The target was a DUF2258 domain-containing protein from unclassified Candidatus Hadarchaeia, possibly a single domain of it: MDITEFIGRSVNAPKFLGTLERQGWFVSYTILLAEKHVEDPEGKRIVVAVVLLGDYLWNIQTIRFEEVVYGAERTRRKKLENPPPEIAEKILEEIKHAFERAKELPDHIKKRLEEFKAQTATEAGSF

The starting binder was a 113-residue nanobody: DVQLQASGGGSVQAGGSLRLSCVASQNIDDFRALGWYRQVPGSQRERVALILLDREVYAGSVEGRFTISRDNAKNSIYLQMNNLKPEDSAVYYCRAFLFGQYWGQGTQVTVSS

This is the structural model for those sequences.
């Protein structure tokens, strides 16, 4: 399963995020972001999966992994380029499930998407 | 509970500059979005500049003139506003998102001709 399968694709954002929330993700509907904290199998670190949707097209813009880094006075999060494969696979299955439940778009998103495709073909625009 | 304290507003002539600051009561490394909104009386608050994950997003009307930045060690975000115009006059609010949303007190910016 490849994360590029989902990047750029629009979803019904309330349904997509709601499905993730029911699967234990923390969700912000205000900025269209979901994250899930997963302890690795050895219990040594916490992996964070992050999904972000765009607010105009409701397109999946980001799927990334991070790890929690504990300092004496600060806890930080650092990008994790190579997450544990078992965590990555489970996370991507949850994203796929939410995508399948939310792939039917409401009319206003369909319209925006068609308008964007027409403009992009003319201007070679970027987001 | 996160508290945000905005400062740096004031009056300035058109073409001038101001720098707004917002200090958070806790570590801002974990916030997924940090930024600035503004409001003119009778209008809804509008997004001015936002750090969203790793990206900076600007309203079209301020792009090229305003720069948002953060200093995690000081739990602070900043808005550098250059080449100010009378239409930039508003109350500016800082805002932070983790899983809820937090607003600072507004700071007035007035730009005169």
């Amino acid at each position: 399963m490849d994360i590029t399968e989902f990047i750029g694709r629009s979803v019904n954002a309330p349904k997509f995020l709601g499905t993730l929330e029911r699967q234990g993700w923390f969700v912000s509907y205000t900025i269209l972001l979901a994250e899930k904290h997963v302890e690795d199998p050895e219990g040594k670190r916490i992996v964070v999966a992050v999904v972000l949707l765009g607010d105009y097209l409701w397109n999946i813009q980001t799927i990334r992994f991070e790890e929690v880094v504990y300092g004496a006075e600060r806890t930080r999060r650092k990008k994790l380029e190579n997450p544990p494969p078992e965590i990555a696979e489970k996370i991507l299955e949850e994203i796929k499930h939410a995508f399948e439940r939310a792939k039917e778009l409401p009319d206003h998103i369909k319209k925006r998407l068609e308008e964007f495709k027409a403009q992009t073909a003319t201007e070679a625009g970027s987001f | 509970d996160v508290q945000l304290q905005a400062s740096g507003g004031g009056s300035v002539q058109a073409g001038g500059s101001l720098r707004l600051s917002c200090v958070a009561s806790q570590n801002i490394d974990d916030f997924r979005a940090l930024g600035w909104y503004r409001q003119v009386p009778g209008s809804q608050r509008e997004r001015v500049a936002l750090i969203l994950l790793d990206r900076e997003v600007y309203a079209g009307s301020v792009e090229g003139r305003f720069t948002i930045s953060r200093d995690n060690a000081k739990n602070s975000i900043y808005l550098q506003m250059n080449n100010l115009k009378p239409e930039d006059s508003a109350v500016y609010y800082c805002r932070a998102f983790l899983f809820g949303q937090y607003w600072g007190q507004g700071t007035q910016v007035t730009v005169s001709s």

The site lay across several target strands and adjoining loops. It combined nonpolar residues (F26, I31, L33, V50) with acidic ones (E35, D55, E66) and basic ones (R64, R74, R77). All three binding loops of the nanobody, CDR1 to CDR3, contacted it. Residues are numbered sequentially along each chain, without an antibody numbering scheme. All structures and binding effects described here were computed, and none was observed experimentally.

The first variant combined D29→P and A33→G in CDR1. D29 had formed a salt bridge with target R74, and A33 had rested on target I31. In this binder, the pair was predicted to reduce binding sharply, and the starting design remained the running best. No reliable pose emerged. Proline removes the charge and restricts the backbone, but the two replacements could not be judged separately.

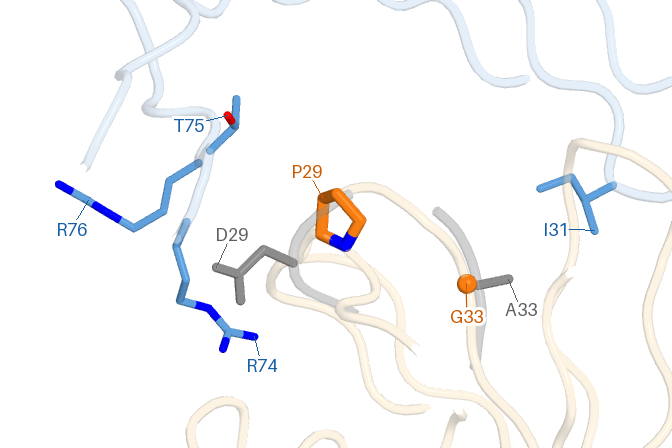
D29→P and A33→G near target I31 and R74, with old side chains gray, new ones orange and target residues blue. These views use one predicted model apiece and draw its polar contacts as dashes; the text follows the consensus of the predictions, so the two can differ.

R55→Y replaced a CDR2 arginine that hydrogen-bonded to target Q61 and T62. Under this replacement, predicted affinity went down, and the variant was set aside. Its placement was uncertain, though a rigid ring may suit this polar patch less well than a long, flexible side chain.

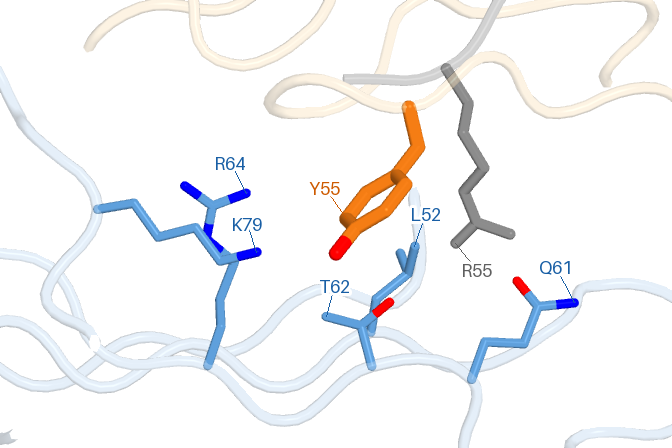
R55→Y beside target Q61, T62 and R64.

The next variant paired R32→V in CDR1 with L53→I in CDR2. R32 had packed against target L33 and R77 and formed salt bridges with E35 and E66, while lying near the like charges of R64 and R77. Binder L53 had contacted target L33, V50, L52 and T62. In simulations, the variant bound far less favorably than the running best and was dropped. It had no dependable pose, leaving open whether lost polar contacts or altered packing mattered more.

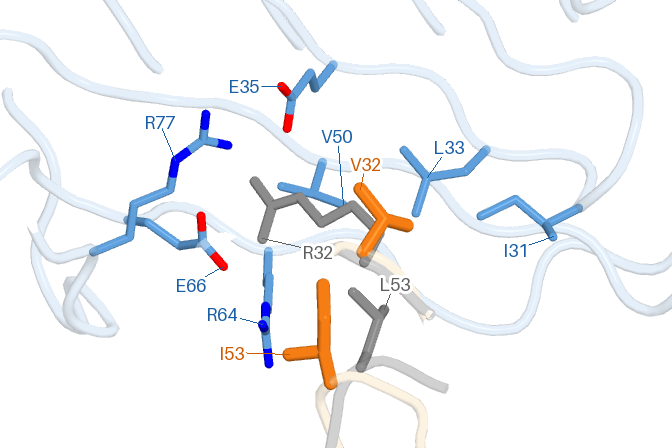
R32→V and L53→I among target L33, E35, V50 and E66.

L53→F alone put an aromatic ring where leucine had met that same largely nonpolar patch. It was predicted to weaken binding greatly and was not kept. The complex could not be modelled with confidence. The ring may have been difficult to accommodate among the neighboring side chains of this design.

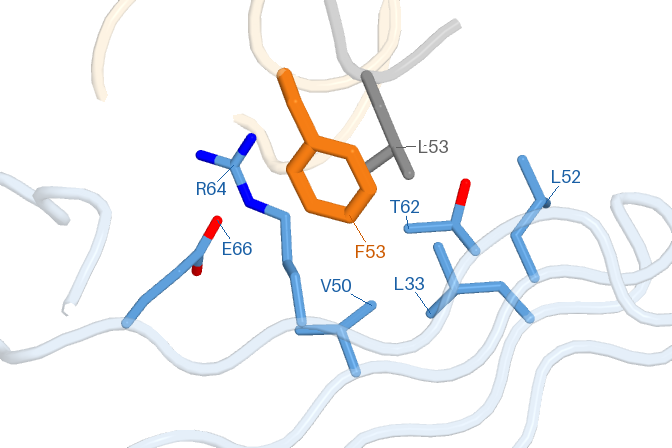
L53→F facing target L33, V50, L52 and T62.

L52→I in CDR2 was combined with F97→P in CDR3. Binder L52 had touched the target's own L52, and F97 had lain against target T30 and I31. Computed affinity held roughly steady, so the running best stood. The isoleucine kept its contact and added target I31, as did binder L98, whereas the proline made no lasting contact. The new packing may have offset the loss of the ring.

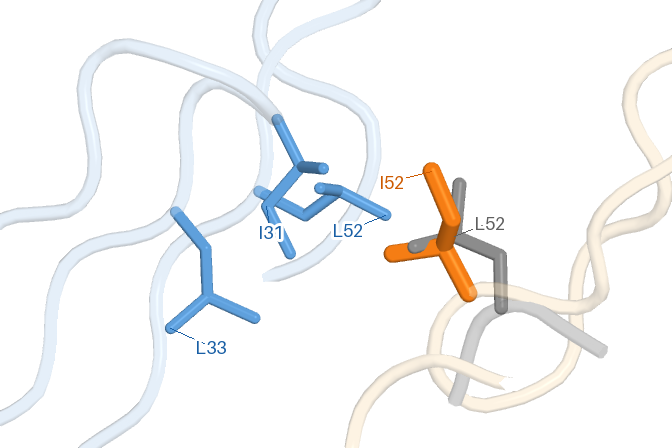
L52→I next to target I31, L33 and L52.

R95→Y and F99→K both altered CDR3. R95 had only grazed target T30, while F99 had packed against target F26 and E35. The modelled variant bound more favorably than the running best and took its place. Y95 hydrogen-bonded to target S28 and covered T30 and I31, and K99 lay against target F26 and H37. Binder F97 gained target S28 and L33, although CDR2 lost polar contacts with target K79 and Q61. Tyrosine plausibly suited this mixed surface by offering both a ring and a hydroxyl, but the gain belonged to the pair.

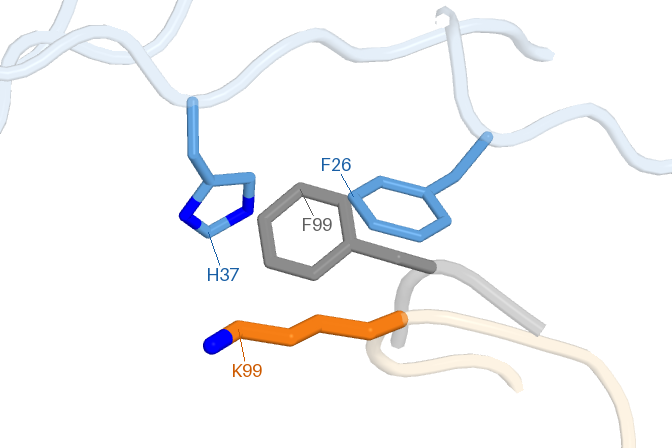
F99→K alongside target F26 and H37.

On this new background, D29→Q was tested with L53→Y. D29 still paired with target R74, and binder L53 touched target L33 and L52. Together the replacements caused a large predicted loss of binding and were discarded. No trustworthy pose was found. Neutralizing the aspartate and pushing a bulky, polar ring toward nonpolar residues were both possible causes.

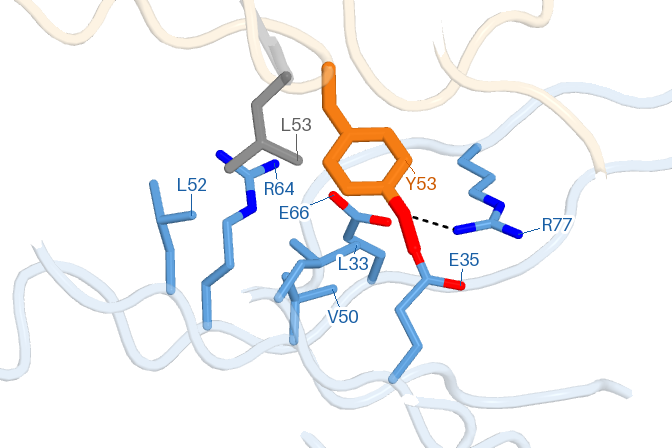
L53→Y near target L33, V50, L52 and R64.

Y95→M exchanged the tyrosine that bonded to target S28 and covered T30 and I31. Expected affinity fell, so tyrosine was retained. Methionine only brushed target I31. Lacking a hydroxyl and a flat ring, it apparently could replace neither the hydrogen bond nor the packing.

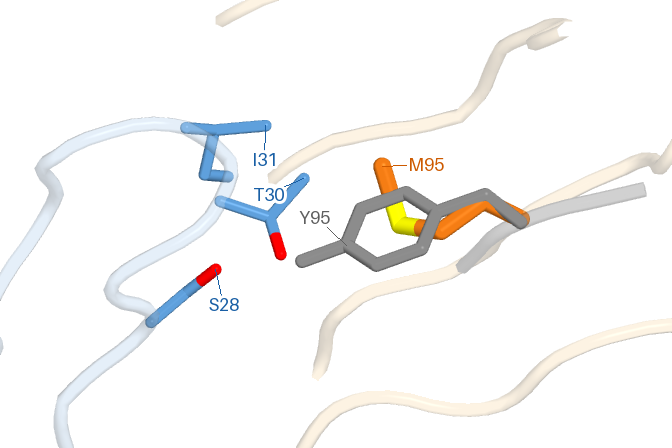
Y95→M by target S28, T30 and I31.

A33→P was paired with D54→N in CDR2. A33 now made only marginal contact with target I31, and D54 formed a salt bridge with target R64. In simulations, this variant bound much less favorably than the running best, which was unchanged. Its pose was unresolved. Proline may have distorted CDR1, and asparagine lacks the charge that complemented the arginine, but neither was tested alone.

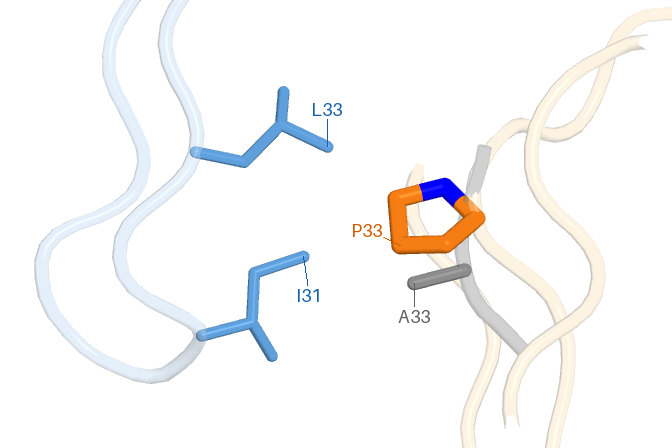
A33→P adjacent to target I31 and L33.

D30→K in CDR1 accompanied F97→L. D30 had rested against target R77, and F97 had spanned target S28, I31, L33 and E35. In this binder, the pair was predicted to reduce binding severely and was not adopted. Again there was no reliable pose. A lysine facing the target's arginine-rich stretch would be expected to meet repulsion, although the smaller side chain at 97 could also have contributed.

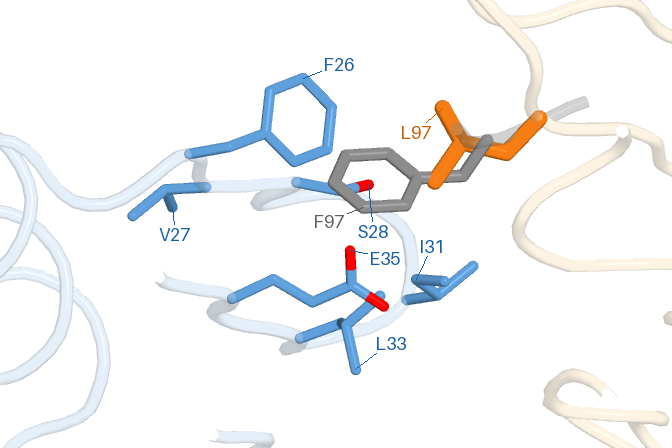
F97→L over target S28, I31, L33 and E35.

F97→T alone placed a small polar residue on that same stretch of target. Predicted affinity stayed about level, and the running best kept its phenylalanine. Threonine touched only target I31, and binder Y95 and Q101 lost their hydrogen bonds to target S28. Binder A33 and L52 settled against target I31, which may have compensated. On this background the ring appeared dispensable.

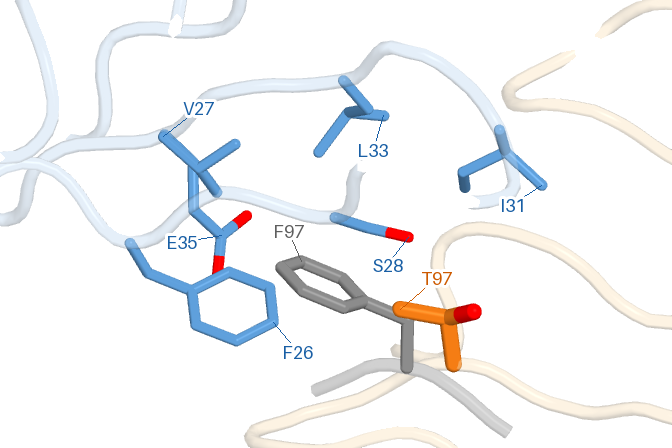
F97→T with target F26, S28, I31 and L33.

A33→G, this time alone, removed a methyl group that scarcely reached target I31. The simulated variant bound far more favorably than the running best and succeeded it. Glycine itself made little contact, but binder L52 gained target I31 and binder L53 gained target V50, while F97 lost target E35. Extra room or backbone freedom may have let CDR2 seat more closely. The result also cast suspicion on D29→P in the first variant, although the background had since changed.

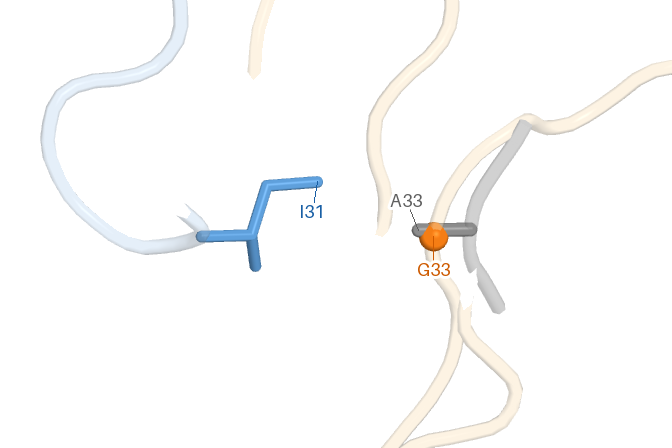
A33→G near target I31.

With glycine in place, R32→Y was combined with L53→F. R32 still bridged to target E35 and E66 close to the positive R64 and R77, and binder L53 contacted target L33, V50 and R64. The pair was predicted to reduce binding and was not carried forward. Y32 packed widely, reaching target V48 and V50, and hydrogen-bonded to E66 and R77. F53 kept the leucine's partners and added target L52. The ring at 53 could therefore be accommodated in this setting, and these extensive contacts did not explain the decline.

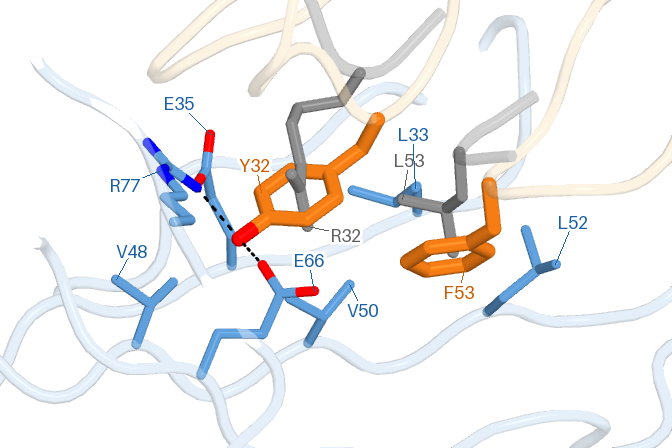
R32→Y and L53→F against target L33, E35, V50, E66 and R77.

F97→K replaced a ring that now covered target F26, V27, S28, I31 and L33. Under this replacement, computed affinity dropped steeply, and phenylalanine stayed. Lysine reached only target S28 and I31, and binder K99 lost target F26. A narrow, charged side chain was probably a poor cover for this mostly nonpolar surface.

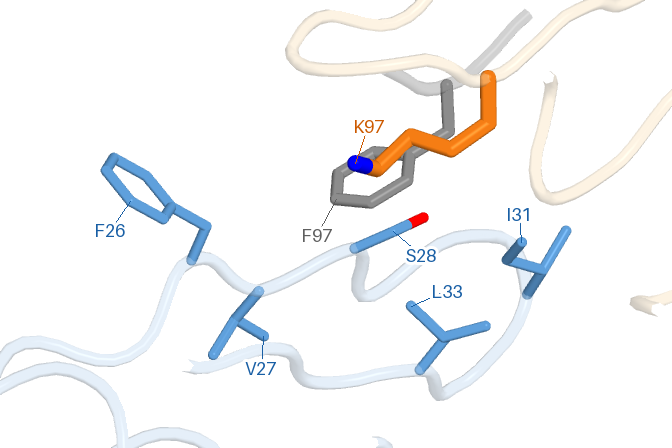
F97→K across target F26, V27, S28, I31 and L33.

F97→I offered the same surface a branched, nonpolar side chain in place of the ring. In simulations, it bound far less favorably than the running best and was rejected. Isoleucine retained only target F26 and I31, while binder K99 lost target F26 and binder L53 lost target L33. Hydrophobicity alone seemed insufficient. Because threonine, and proline within a pair, had been tolerated earlier, the broad ring may have become important only once residue 33 was glycine.

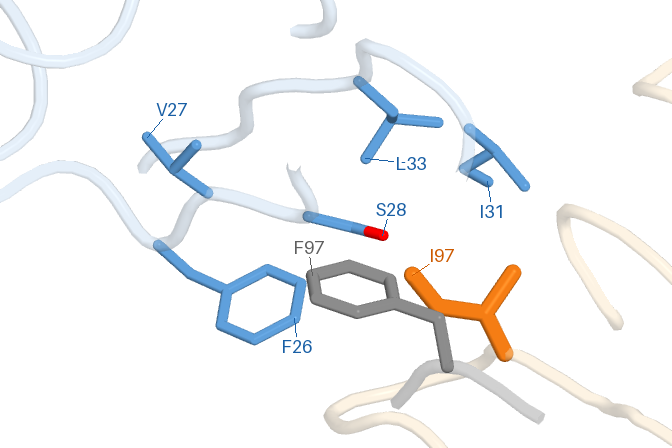
F97→I amid target F26, V27, S28, I31 and L33.

G33→A and K99→F restored two starting residues. G33 had barely met target I31, and K99 had lain on target F26 and H37. The pair was predicted to reduce binding substantially, so neither was kept. Alanine packed on target I31, but F99 sat against target T75 and R77, and binder D30 took over the salt bridge to target R74 from D29. These shifts suggested a differently seated binder. Undoing the favorable glycine probably contributed, leaving the share of K99→F unknown.

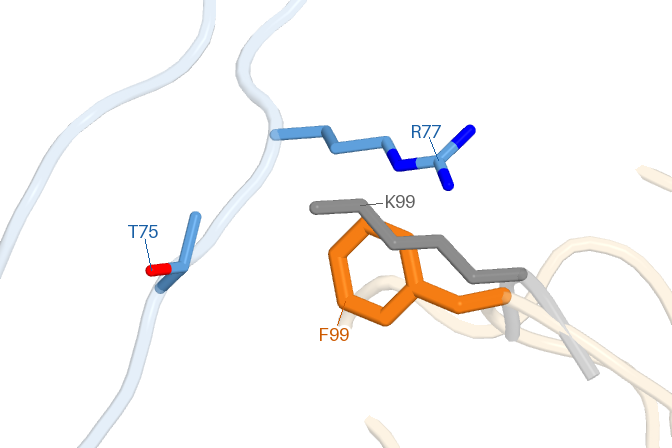
K99→F beside target T75 and R77.

R32→S shortened the arginine that paired with target E35 and E66 while lying close to target R64 and R77. Predicted affinity went up, and the variant became the running best. Serine kept the contact with target L33 and hydrogen-bonded to E35 and R77. Elsewhere in CDR1, N27 bonded to the backbone of target E73, D29 packed on target R76, and the backbone of D30 bonded to target R77. Relief of charge repulsion and a closer fit probably outweighed the lost salt bridges. Valine and tyrosine had also removed the charge, but each had come with a replacement at 53, and neither offers so small a polar group.

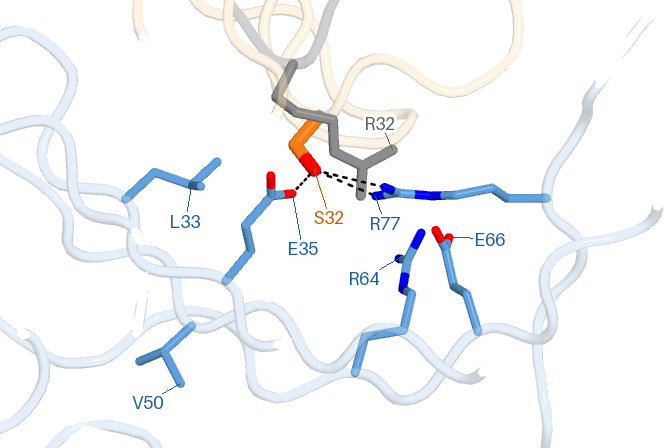
R32→S surrounded by target L33, E35, R64, E66 and R77.

This last variant was the best overall, carrying R32→S, A33→G, R95→Y and F99→K. Its interface was modelled with confidence, and it was predicted to bind far more favorably than the starting design.

The final sequence was: DVQLQASGGGSVQAGGSLRLSCVASQNIDDFSGLGWYRQVPGSQRERVALILLDREVYAGSVEGRFTISRDNAKNSIYLQMNNLKPEDSAVYYCYAFLKGQYWGQGTQVTVSS

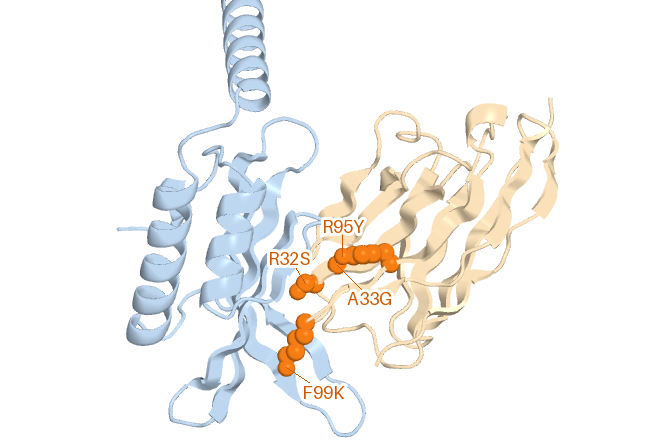
The final complex, with the target pale blue, the binder pale orange and side chains that differ from the start shown as orange spheres.

For this target, the predictions favored aromatic cover over the surface from F26 to L33. Binder Y95 supplied a ring for target T30 and I31 and a hydroxyl for S28, supported by binder Y37, Q101 and W103. Beside it, phenylalanine at 97 was strongly preferred to lysine or isoleucine once residue 33 was glycine. K99 lay on target F26 and H37, although its own contribution was never isolated.

In CDR1, the predictions favored small residues: glycine at 33, and a neutral, polar serine at 32, where the target presents both charges. In CDR2, they favored keeping leucine at 53 against the target's nonpolar strands and arginine at 55 beside target Q61. The best design also retained complementary charges, with binder D29 and D30 along target R74 to R77, binder D54 at target R64, and binder R47 at target D55. Every variant that removed one of those aspartates fared much worse, though always alongside another replacement. The predictions argued against rings at 53 and 55, and more tentatively against proline in CDR1 and positive charge near the target's arginines.